# Reading an antibody interface on a bacterial HipA subdomain protein

The antibody Fv in this run covered a patch of β-strands, a short helix and several neighbouring loops on a bacterial HipA N-terminal subdomain 1 domain-containing protein. That surface mixed arginines and acidic residues with serines and small hydrophobic side chains.

Target sequence: MKPLVAEVYYNEQLAGILRRSESQFSFRYTADYVSSSLPPISLTLPKREGAFVSPVLFSFFFGLLAEGVAKDIQCRELKIDEQDDMLRLVKTAYSETIGAVTIREIPAV

Starting Fv: VH: QVQLVQSGAEVKKPGASVKVSCKAFGYTFTRYIMHWVRQAPGQGLEWVGWIAALTGVAKYAQKFQGRVTMTRDTSISTAYMELSRLRSDDTAVYYCARFNEGYDANGLDVWGQGTMVTVSS VL: DIQMTQSPSSVSASVGDRVTIACRASQDVAFLLNWYQQRPGKAPQLLIYAASSLLSGVPSRFSGSGSGTDFTLTINSLQPEDFATYYCQQDLNTPFTFGGGTKLEIK

The predicted pose of the binder on its target:
Amino acid sequence: MKPLVAEVYYNEQLAGILRRSESQFSFRYTADYVSSSLPPISLTLPKREGAFVSPVLFSFFFGLLAEGVAKDIQCRELKIDEQDDMLRLVKTAYSETIGAVTIREIPAV
Amino acid sequence: QVQLVQSGAEVKKPGASVKVSCKAFGYTFTRYIMHWVRQAPGQGLEWVGWIAALTGVAKYAQKFQGRVTMTRDTSISTAYMELSRLRSDDTAVYYCARFNEGYDANGLDVWGQGTMVTVSS
Amino acid sequence: DIQMTQSPSSVSASVGDRVTIACRASQDVAFLLNWYQQRPGKAPQLLIYAASSLLSGVPSRFSGSGSGTDFTLTINSLQPEDFATYYCQQDLNTPFTFGGGTKLEIK
Repeated sequence: MKPLVAEVYYNEQLAGILRRSESQFSFRYTADYVSSSLPPISLTLPKREGAFVSPVLFSFFFGLLAEGVAKDIQCRELKIDEQDDMLRLVKTAYSETIGAVTIREIPAV
Repeated sequence: QVQLVQSGAEVKKPGASVKVSCKAFGYTFTRYIMHWVRQAPGQGLEWVGWIAALTGVAKYAQKFQGRVTMTRDTSISTAYMELSRLRSDDTAVYYCARFNEGYDANGLDVWGQGTMVTVSS
Repeated sequence: DIQMTQSPSSVSASVGDRVTIACRASQDVAFLLNWYQQRPGKAPQLLIYAASSLLSGVPSRFSGSGSGTDFTLTINSLQPEDFATYYCQQDLNTPFTFGGGTKLEIK
């Protein structure tokens, strides 16, 4: 499974980096975001130094994904395996979502 | 090209302070965290701490808390590490290293050449 | 603090050999494990990040594997420039501790 890396924004402020490697996930707030007065992106991801890790996409980010018919249409049009939640996230959550958080894939260069 | 250039070797007496500089070239200094790592002669690598170049917020290993201060000057893309109340067991090479959190790396991807600090009576 | 233990502390090998180096974390660090190479008299260089991802420009004879607490660096077909000291490092939580190092010497 290909590694994926995404920038996670709270409004226009970079909050952290979401990473997938070998079907595991990590999220890390930037040091600048941790030291700021800005809120955590989720109560399940409190601001702290270091990384959060999970064998599945963190529930907050999973909650940003489309469901039902919209999911089926997105996956068909983008040619995405609907079981690949991180890929769906980076391809579909780059614009405004419910709440203040947006996702921007860091392209391979 | 991306590069970190450190200040030259220093010889100090016990009880003195030393301030090592690390000037960044070829990348946006404020987008990254600068780490400091030391290596005593014949020994392994020891993490000293990091400083966020944008905000100046720093975190130190507990062992150095109270003796180390990390600062930076964003106008000249330079990070600093100052270690006070020097002891002979602070004799080491001190490295700065950029922490990359991007797609193509996650770790200390660019290192300075190192600064030898010798503490002797 | 998370302790990182490397084994062996040194290994002797010949050009063309296959060598494995182990790193063990005192607690689960998932895939947040990096490998560095330090040639004599030089600064360390990043080889592998996220347990198994090769930094661009690193020869494909290097590979990393493992997750959780047990990790391995493998070098296939050793070259003269590979005789160096290798360090693992976790970047899950501060302090971002290093292993004690493994010195790879020519036999």

All structures and outcomes here were computed, and no affinity was measured. Binder residues carry H: for the heavy chain or L: for the light chain, and target residues have no prefix. Numbering is sequential along each chain and follows no antibody scheme. Each mutation was made on the running best and compared with it.

## Round 1: L:F96->W

L:F96->W, in CDR-L3, was predicted to be advantageous and became the running best. Phenylalanine and tryptophan both only grazed R28, and a hydrogen bond from L:N93 to R48 disappeared. The larger ring may have filled space beside the interface better, but the contacts did not explain the gain.

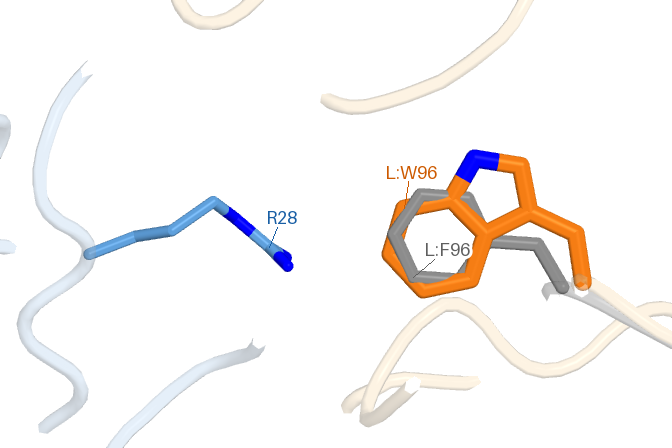
L:F96->W near R28, with the old side chain in gray, the new one in orange and the target in blue. Here and below, any dashes link polar atoms that lie close in one sampled model; the discussion ignores those that don't recur across predictions.

## Round 2: H:G102->E

H:G102->E, in CDR-H3, was expected to hurt and was dropped. The backbone hydrogen bond to R19 survived, but packing shifted elsewhere: H:K59 eased off E49 and H:Y103 left A108. New contacts with S35, R28 and T30 apparently did not compensate. Glycine may have allowed a loop shape that a long side chain disturbed.

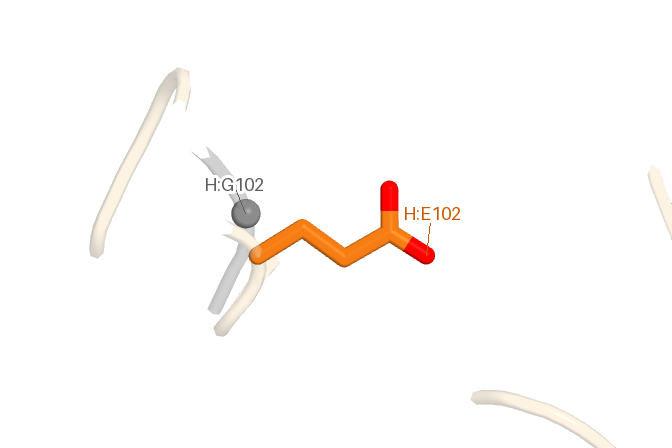
H:G102->E, with the old binder laid onto the new pose and no target residue close enough to draw.

## Round 3: L:L32->F

In CDR-L1, L:L32->F was predicted to be severely damaging, so leucine stayed. It had rested against S26 in the running best, whereas the phenylalanine variant could not be placed reliably on the target. A rigid ring was perhaps too bulky for this spot.

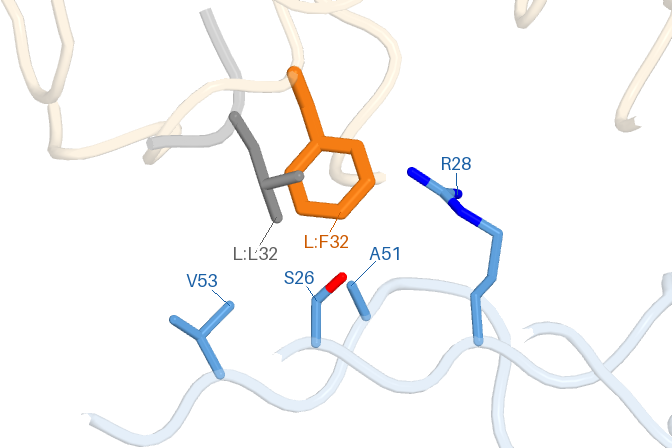
L:L32->F with target residues S26, R28, A51 and V53.

## Round 4: L:F31->H

The neighbouring mutation L:F31->H was predicted to be damaging and was not kept. Phenylalanine had lain across R19, S21, Q24, F25 and S26, while histidine retained only Q24. The smaller, more polar ring seemed unable to cover this broad stretch of strand surface.

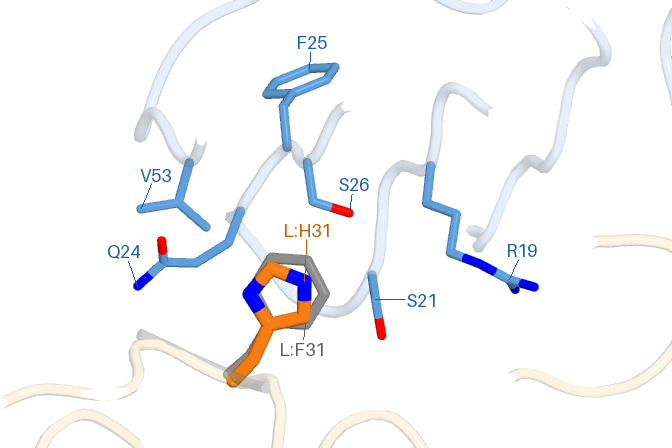
L:F31->H with target residues R19, S21, Q24, F25, S26 and V53.

## Round 5: H:G102->Q

H:G102->Q was expected to hurt, and glycine remained. Glutamine preserved the backbone hydrogen bond to R19, and H:T55 gained one to S35. However, H:E101 lost its salt bridge to R28, and packing on E49 and V5 fell away. Since neutral glutamine and acidic glutamate both fared worse, the likelier problem was adding a long side chain here, whatever its charge.

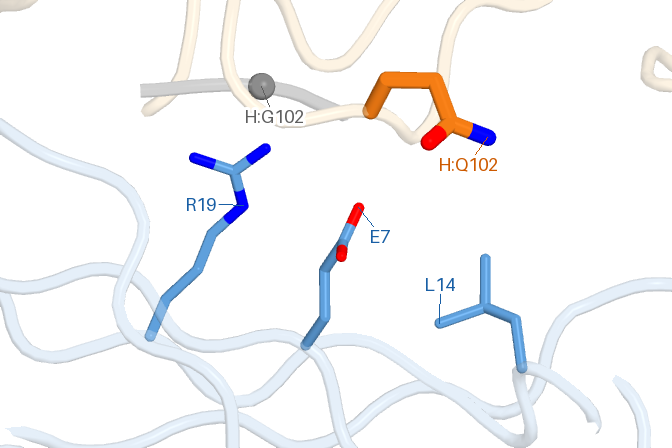
H:G102->Q with target residues E7, L14 and R19.

## Round 6: H:L54->N

In CDR-H2, H:L54->N was predicted to be damaging and was set aside. Leucine had leaned on D32 in the target's helix, and asparagine replaced that packing with a hydrogen bond. Meanwhile H:E101 exchanged its R28 salt bridge for contacts with T30 and A31, and H:Y103 left A108. The new bond probably did not repay those losses.

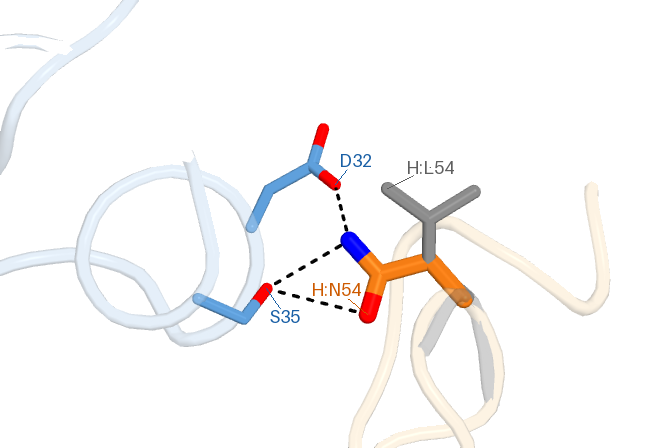
H:L54->N near D32 and S35, with the old binder laid onto the new pose.

## Round 7: L:F31->L

L:F31->L was expected to hurt badly and was rejected. Where phenylalanine had spanned the strands around R19 and S26, leucine yielded no trustworthy model of the complex. Together with the histidine result, this suggested that neither hydrophobicity nor a ring was sufficient alone, and that the site preferred a broad, flat, nonpolar face.

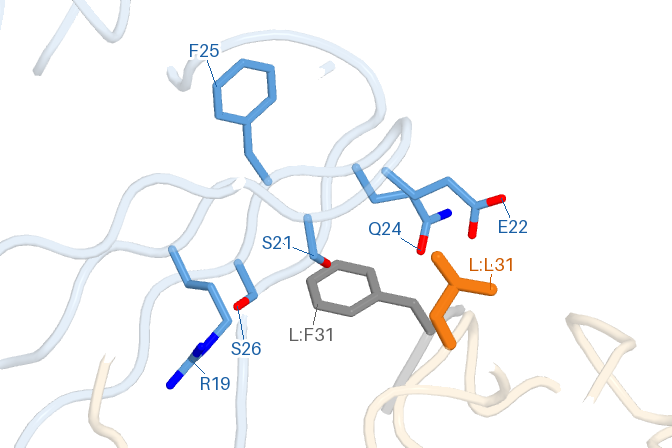
L:F31->L with target residues R19, S21, E22, Q24, F25 and S26.

## Round 8: L:L92->S

L:L92->S, in CDR-L3, was predicted to be highly damaging and went no further. Leucine had packed against A51 and V53 while its backbone hydrogen-bonded to that of A51. With serine, the binding position was uncertain. Serine can make the same backbone bond, so the missing hydrophobic bulk was the more plausible cause.

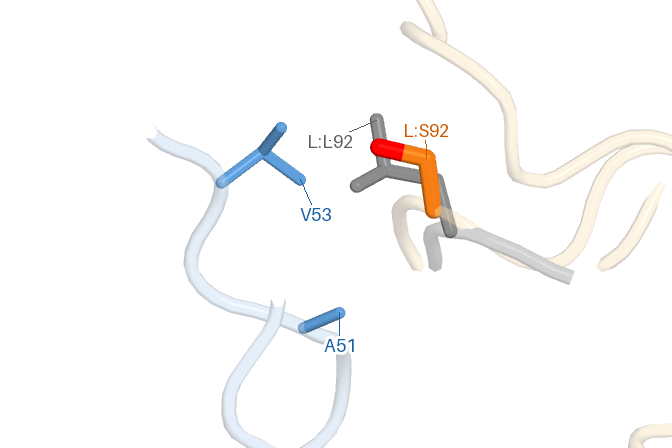
L:L92->S beside target residues A51 and V53.

## Round 9: H:N106->F

Back in CDR-H3, H:N106->F was expected to hurt, leaving the running best unchanged. Asparagine had sat against R19, and the phenylalanine variant gave no dependable arrangement to inspect. Aromatic rings can stack on arginine, but this loop may not have offered the room or angle for it.

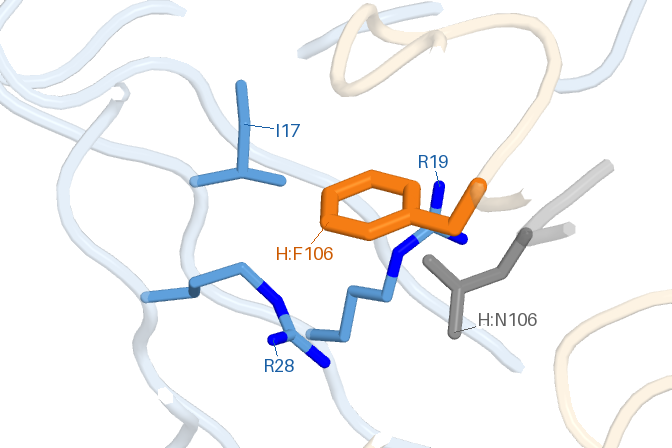
H:N106->F with target residues I17, R19 and R28.

## Round 10: H:N106->Y

H:N106->Y was predicted to be strongly damaging and was discarded. Replacing the asparagine against R19 again left the complex without a credible placement. Tyrosine's extra hydroxyl could have aggravated a poor fit, though no reliable contacts were available to confirm that.

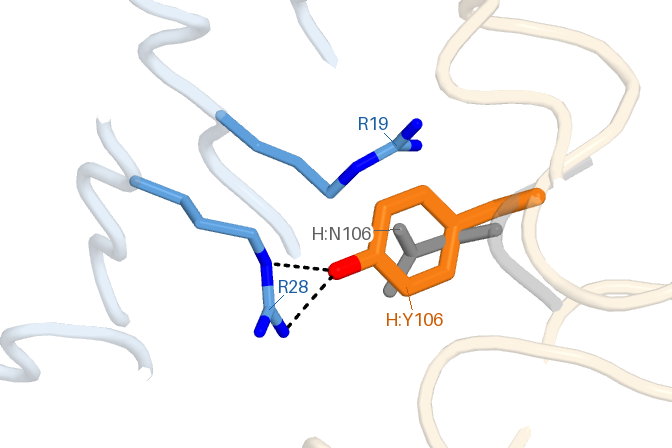
H:N106->Y near target residues R19 and R28.

## Round 11: H:L54->F

H:L54->F was expected to hurt, so leucine was retained. Phenylalanine still pressed against D32, but H:E101 lost its R28 salt bridge and touched T30, while H:Y103 came away from V5 and A108. As with asparagine, the cost seemed to come from CDR-H3 sitting differently on the target.

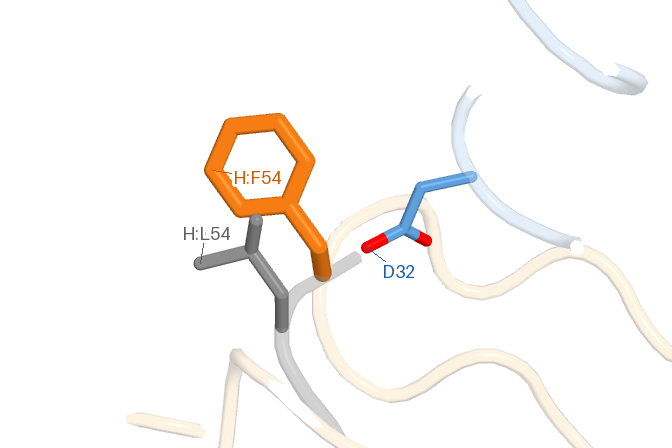
H:L54->F beside target residue D32.

## Round 12: H:T55->S

H:T55->S, in CDR-H2, was expected to help and joined L:F96->W in the running best. Threonine had only packed against D32 in the previous best, whereas serine hydrogen-bonded to it. Framework residue L:S67 also gained a hydrogen bond to Q24. Removing the methyl group may have let the hydroxyl approach the carboxylate more comfortably.

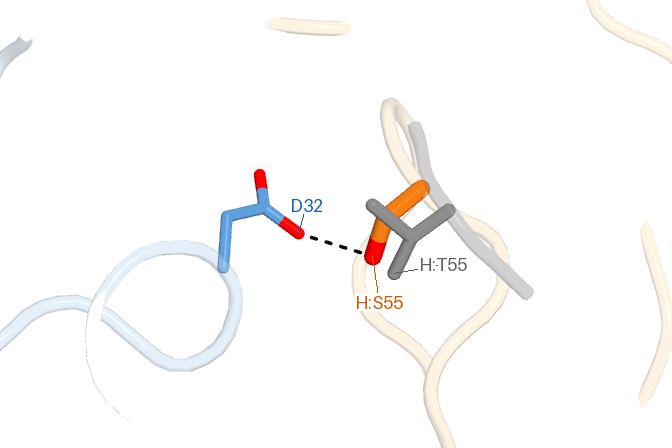
H:T55->S beside target residue D32.

## Round 13: H:N106->F

Tried again with H:S55 present, H:N106->F was still predicted to be damaging and was not adopted. This time the ring could be modelled against R19, which asparagine had also touched. However, the backbone hydrogen bond from H:A105 to R19 was lost, as was the bond from L:S67 to Q24. The ring appeared to fit at the expense of the loop's hold on the arginine.

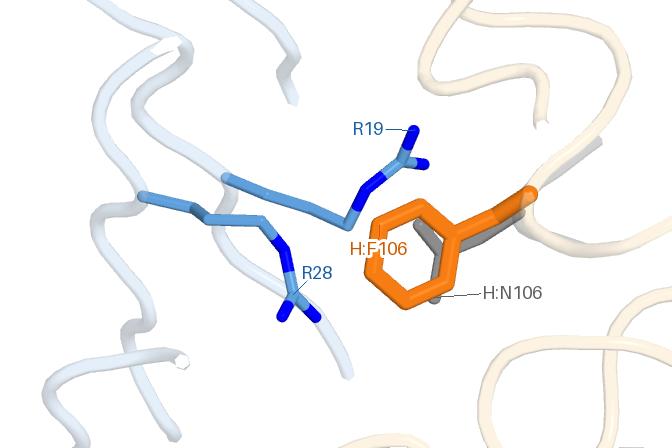
H:N106->F with target residues R19 and R28.

## Round 14: H:E101->M

The CDR-H3 mutation H:E101->M was expected to hurt, and glutamate stayed. Glutamate had combined packing on I17 with a salt bridge to R28. Methionine touched both residues but could not pair with the charge, and the L:S67 bond to Q24 also vanished. This pointed to a role for the carboxylate beyond filling space.

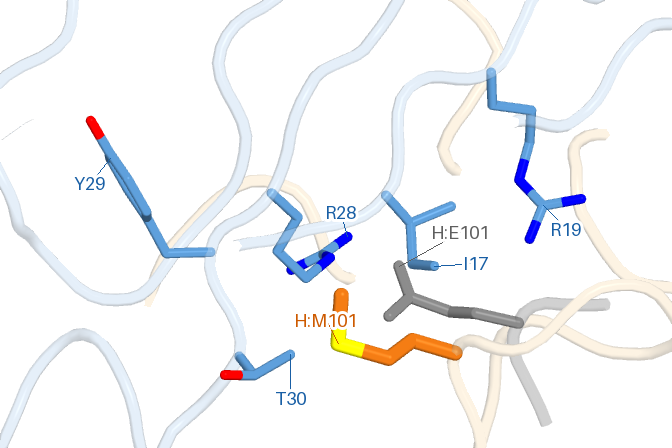
H:E101->M with target residues I17, R19, R28, Y29 and T30.

## Round 15: H:N106->L

H:N106->L was predicted to be advantageous and was carried forward with L:W96 and H:S55. Leucine lay against R19 as asparagine had, and the gain came even though L:D91 lost its salt bridge to R28. Arginine has a long hydrocarbon stem, and a medium-sized aliphatic residue plausibly suited it without the bulk of an aromatic ring.

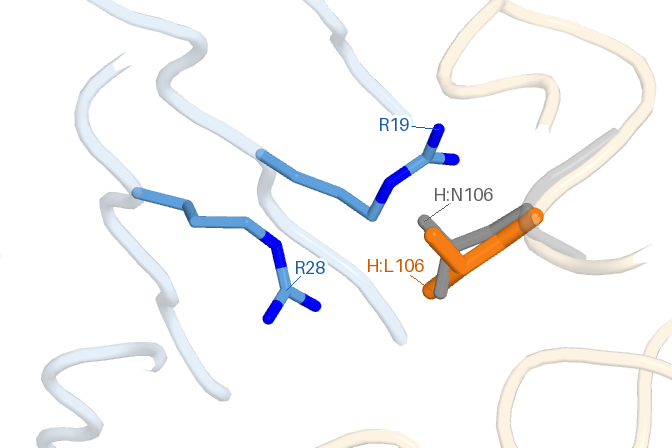
H:N106->L near target residues R19 and R28.

## Round 16: H:F99->E

At the base of CDR-H3, H:F99->E was predicted to be very damaging and was rejected. Phenylalanine had merely brushed R28, and glutamate formed a salt bridge with it. But H:E101 lost both its own R28 bridge and its I17 contact, and H:Y103 left P3. The new acid seemingly displaced a better-placed one, and removing the ring may also have weakened the loop's support.

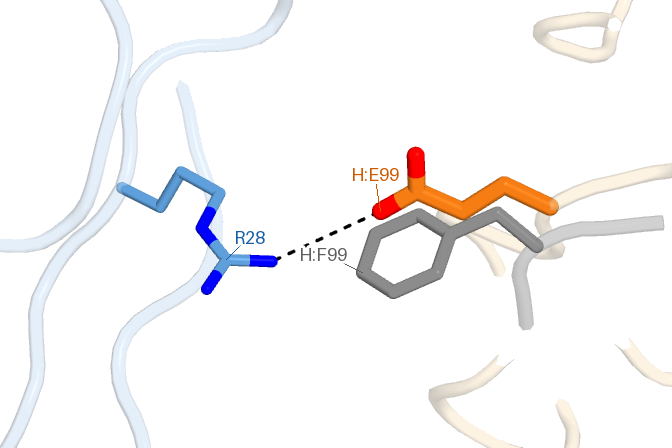
H:F99->E beside target residue R28.

## Round 17: H:L106->D

H:L106->D was expected to hurt, so leucine kept its place. Aspartate maintained the packing on R19 and added a salt bridge, yet L:F31 lost contact with R19 and L:S67 lost its bond to Q24. Burying a carboxylate means stripping away its water, and the ion pair may not have covered that cost plus the lost light-chain contacts.

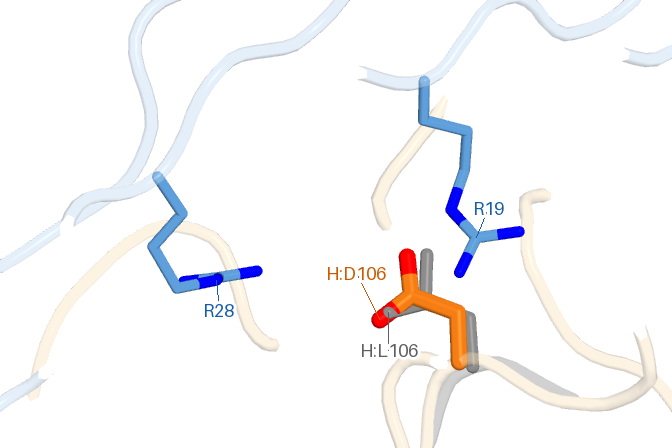
H:L106->D with target residues R19 and R28.

## Round 18: L:N93->Q

L:N93->Q, in CDR-L3, was predicted to be tolerated, with essentially no change, and the running best kept asparagine. Asparagine had skimmed E49 and G50, and glutamine skimmed only G50. With so little contact, the length of the amide side chain probably mattered little.

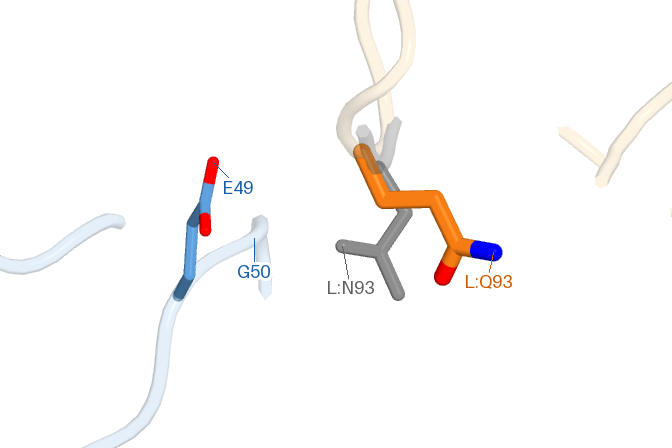
L:N93->Q near target residues E49 and G50.

## The overall best design

The best design came from round 15 and combined L:F96->W, H:T55->S and H:N106->L. It was predicted to be far better than the start, although its modelled interface was only moderately confident.

Final Fv: VH: QVQLVQSGAEVKKPGASVKVSCKAFGYTFTRYIMHWVRQAPGQGLEWVGWIAALSGVAKYAQKFQGRVTMTRDTSISTAYMELSRLRSDDTAVYYCARFNEGYDALGLDVWGQGTMVTVSS VL: DIQMTQSPSSVSASVGDRVTIACRASQDVAFLLNWYQQRPGKAPQLLIYAASSLLSGVPSRFSGSGSGTDFTLTINSLQPEDFATYYCQQDLNTPWTFGGGTKLEIK

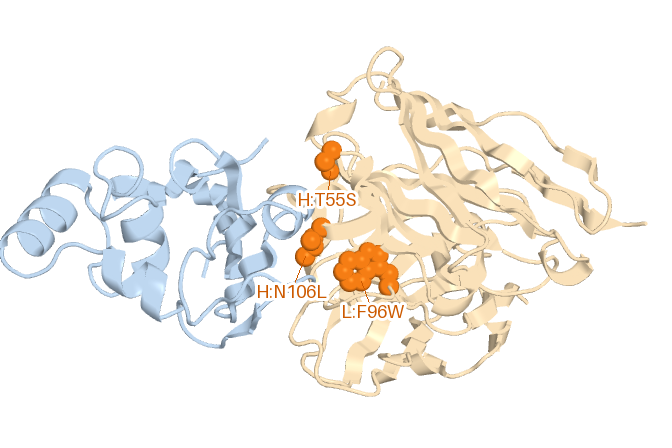
The whole final complex, with the target in pale blue, the binder in pale orange and the side chains that differ from the start as orange spheres.

## What this target wanted from a binder

The predictions favored different partners for the target's two central arginines. R28 was best served by an acid at H:101, which also packed on I17. R19 was best served by backbone hydrogen bonds from H:G102 and H:A105, with leucine at H:106 and phenylalanine at L:31 packed against it.

Around that core, the models preferred leucines at L:32 and L:92 for the small hydrophobic patch at A51 and V53. At the helix they favored leucine at H:54 and the small hydroxyl side chain of H:S55 against D32. Tryptophan was preferred at L:96 and phenylalanine at H:99, although both made little target contact. H:Y103 packed near the target's termini and H:K59 paired with E49, but neither was mutated, so their importance remained untested.

The predictions argued against long side chains at H:102, aromatic rings at H:106, H:54 or L:32, and smaller or more polar replacements at L:31 and L:92. They also disfavored adding a polar contact at the expense of existing ones: H:N54, H:E99 and H:D106 each made a new hydrogen bond or salt bridge, yet each cost contacts elsewhere and was expected to hurt.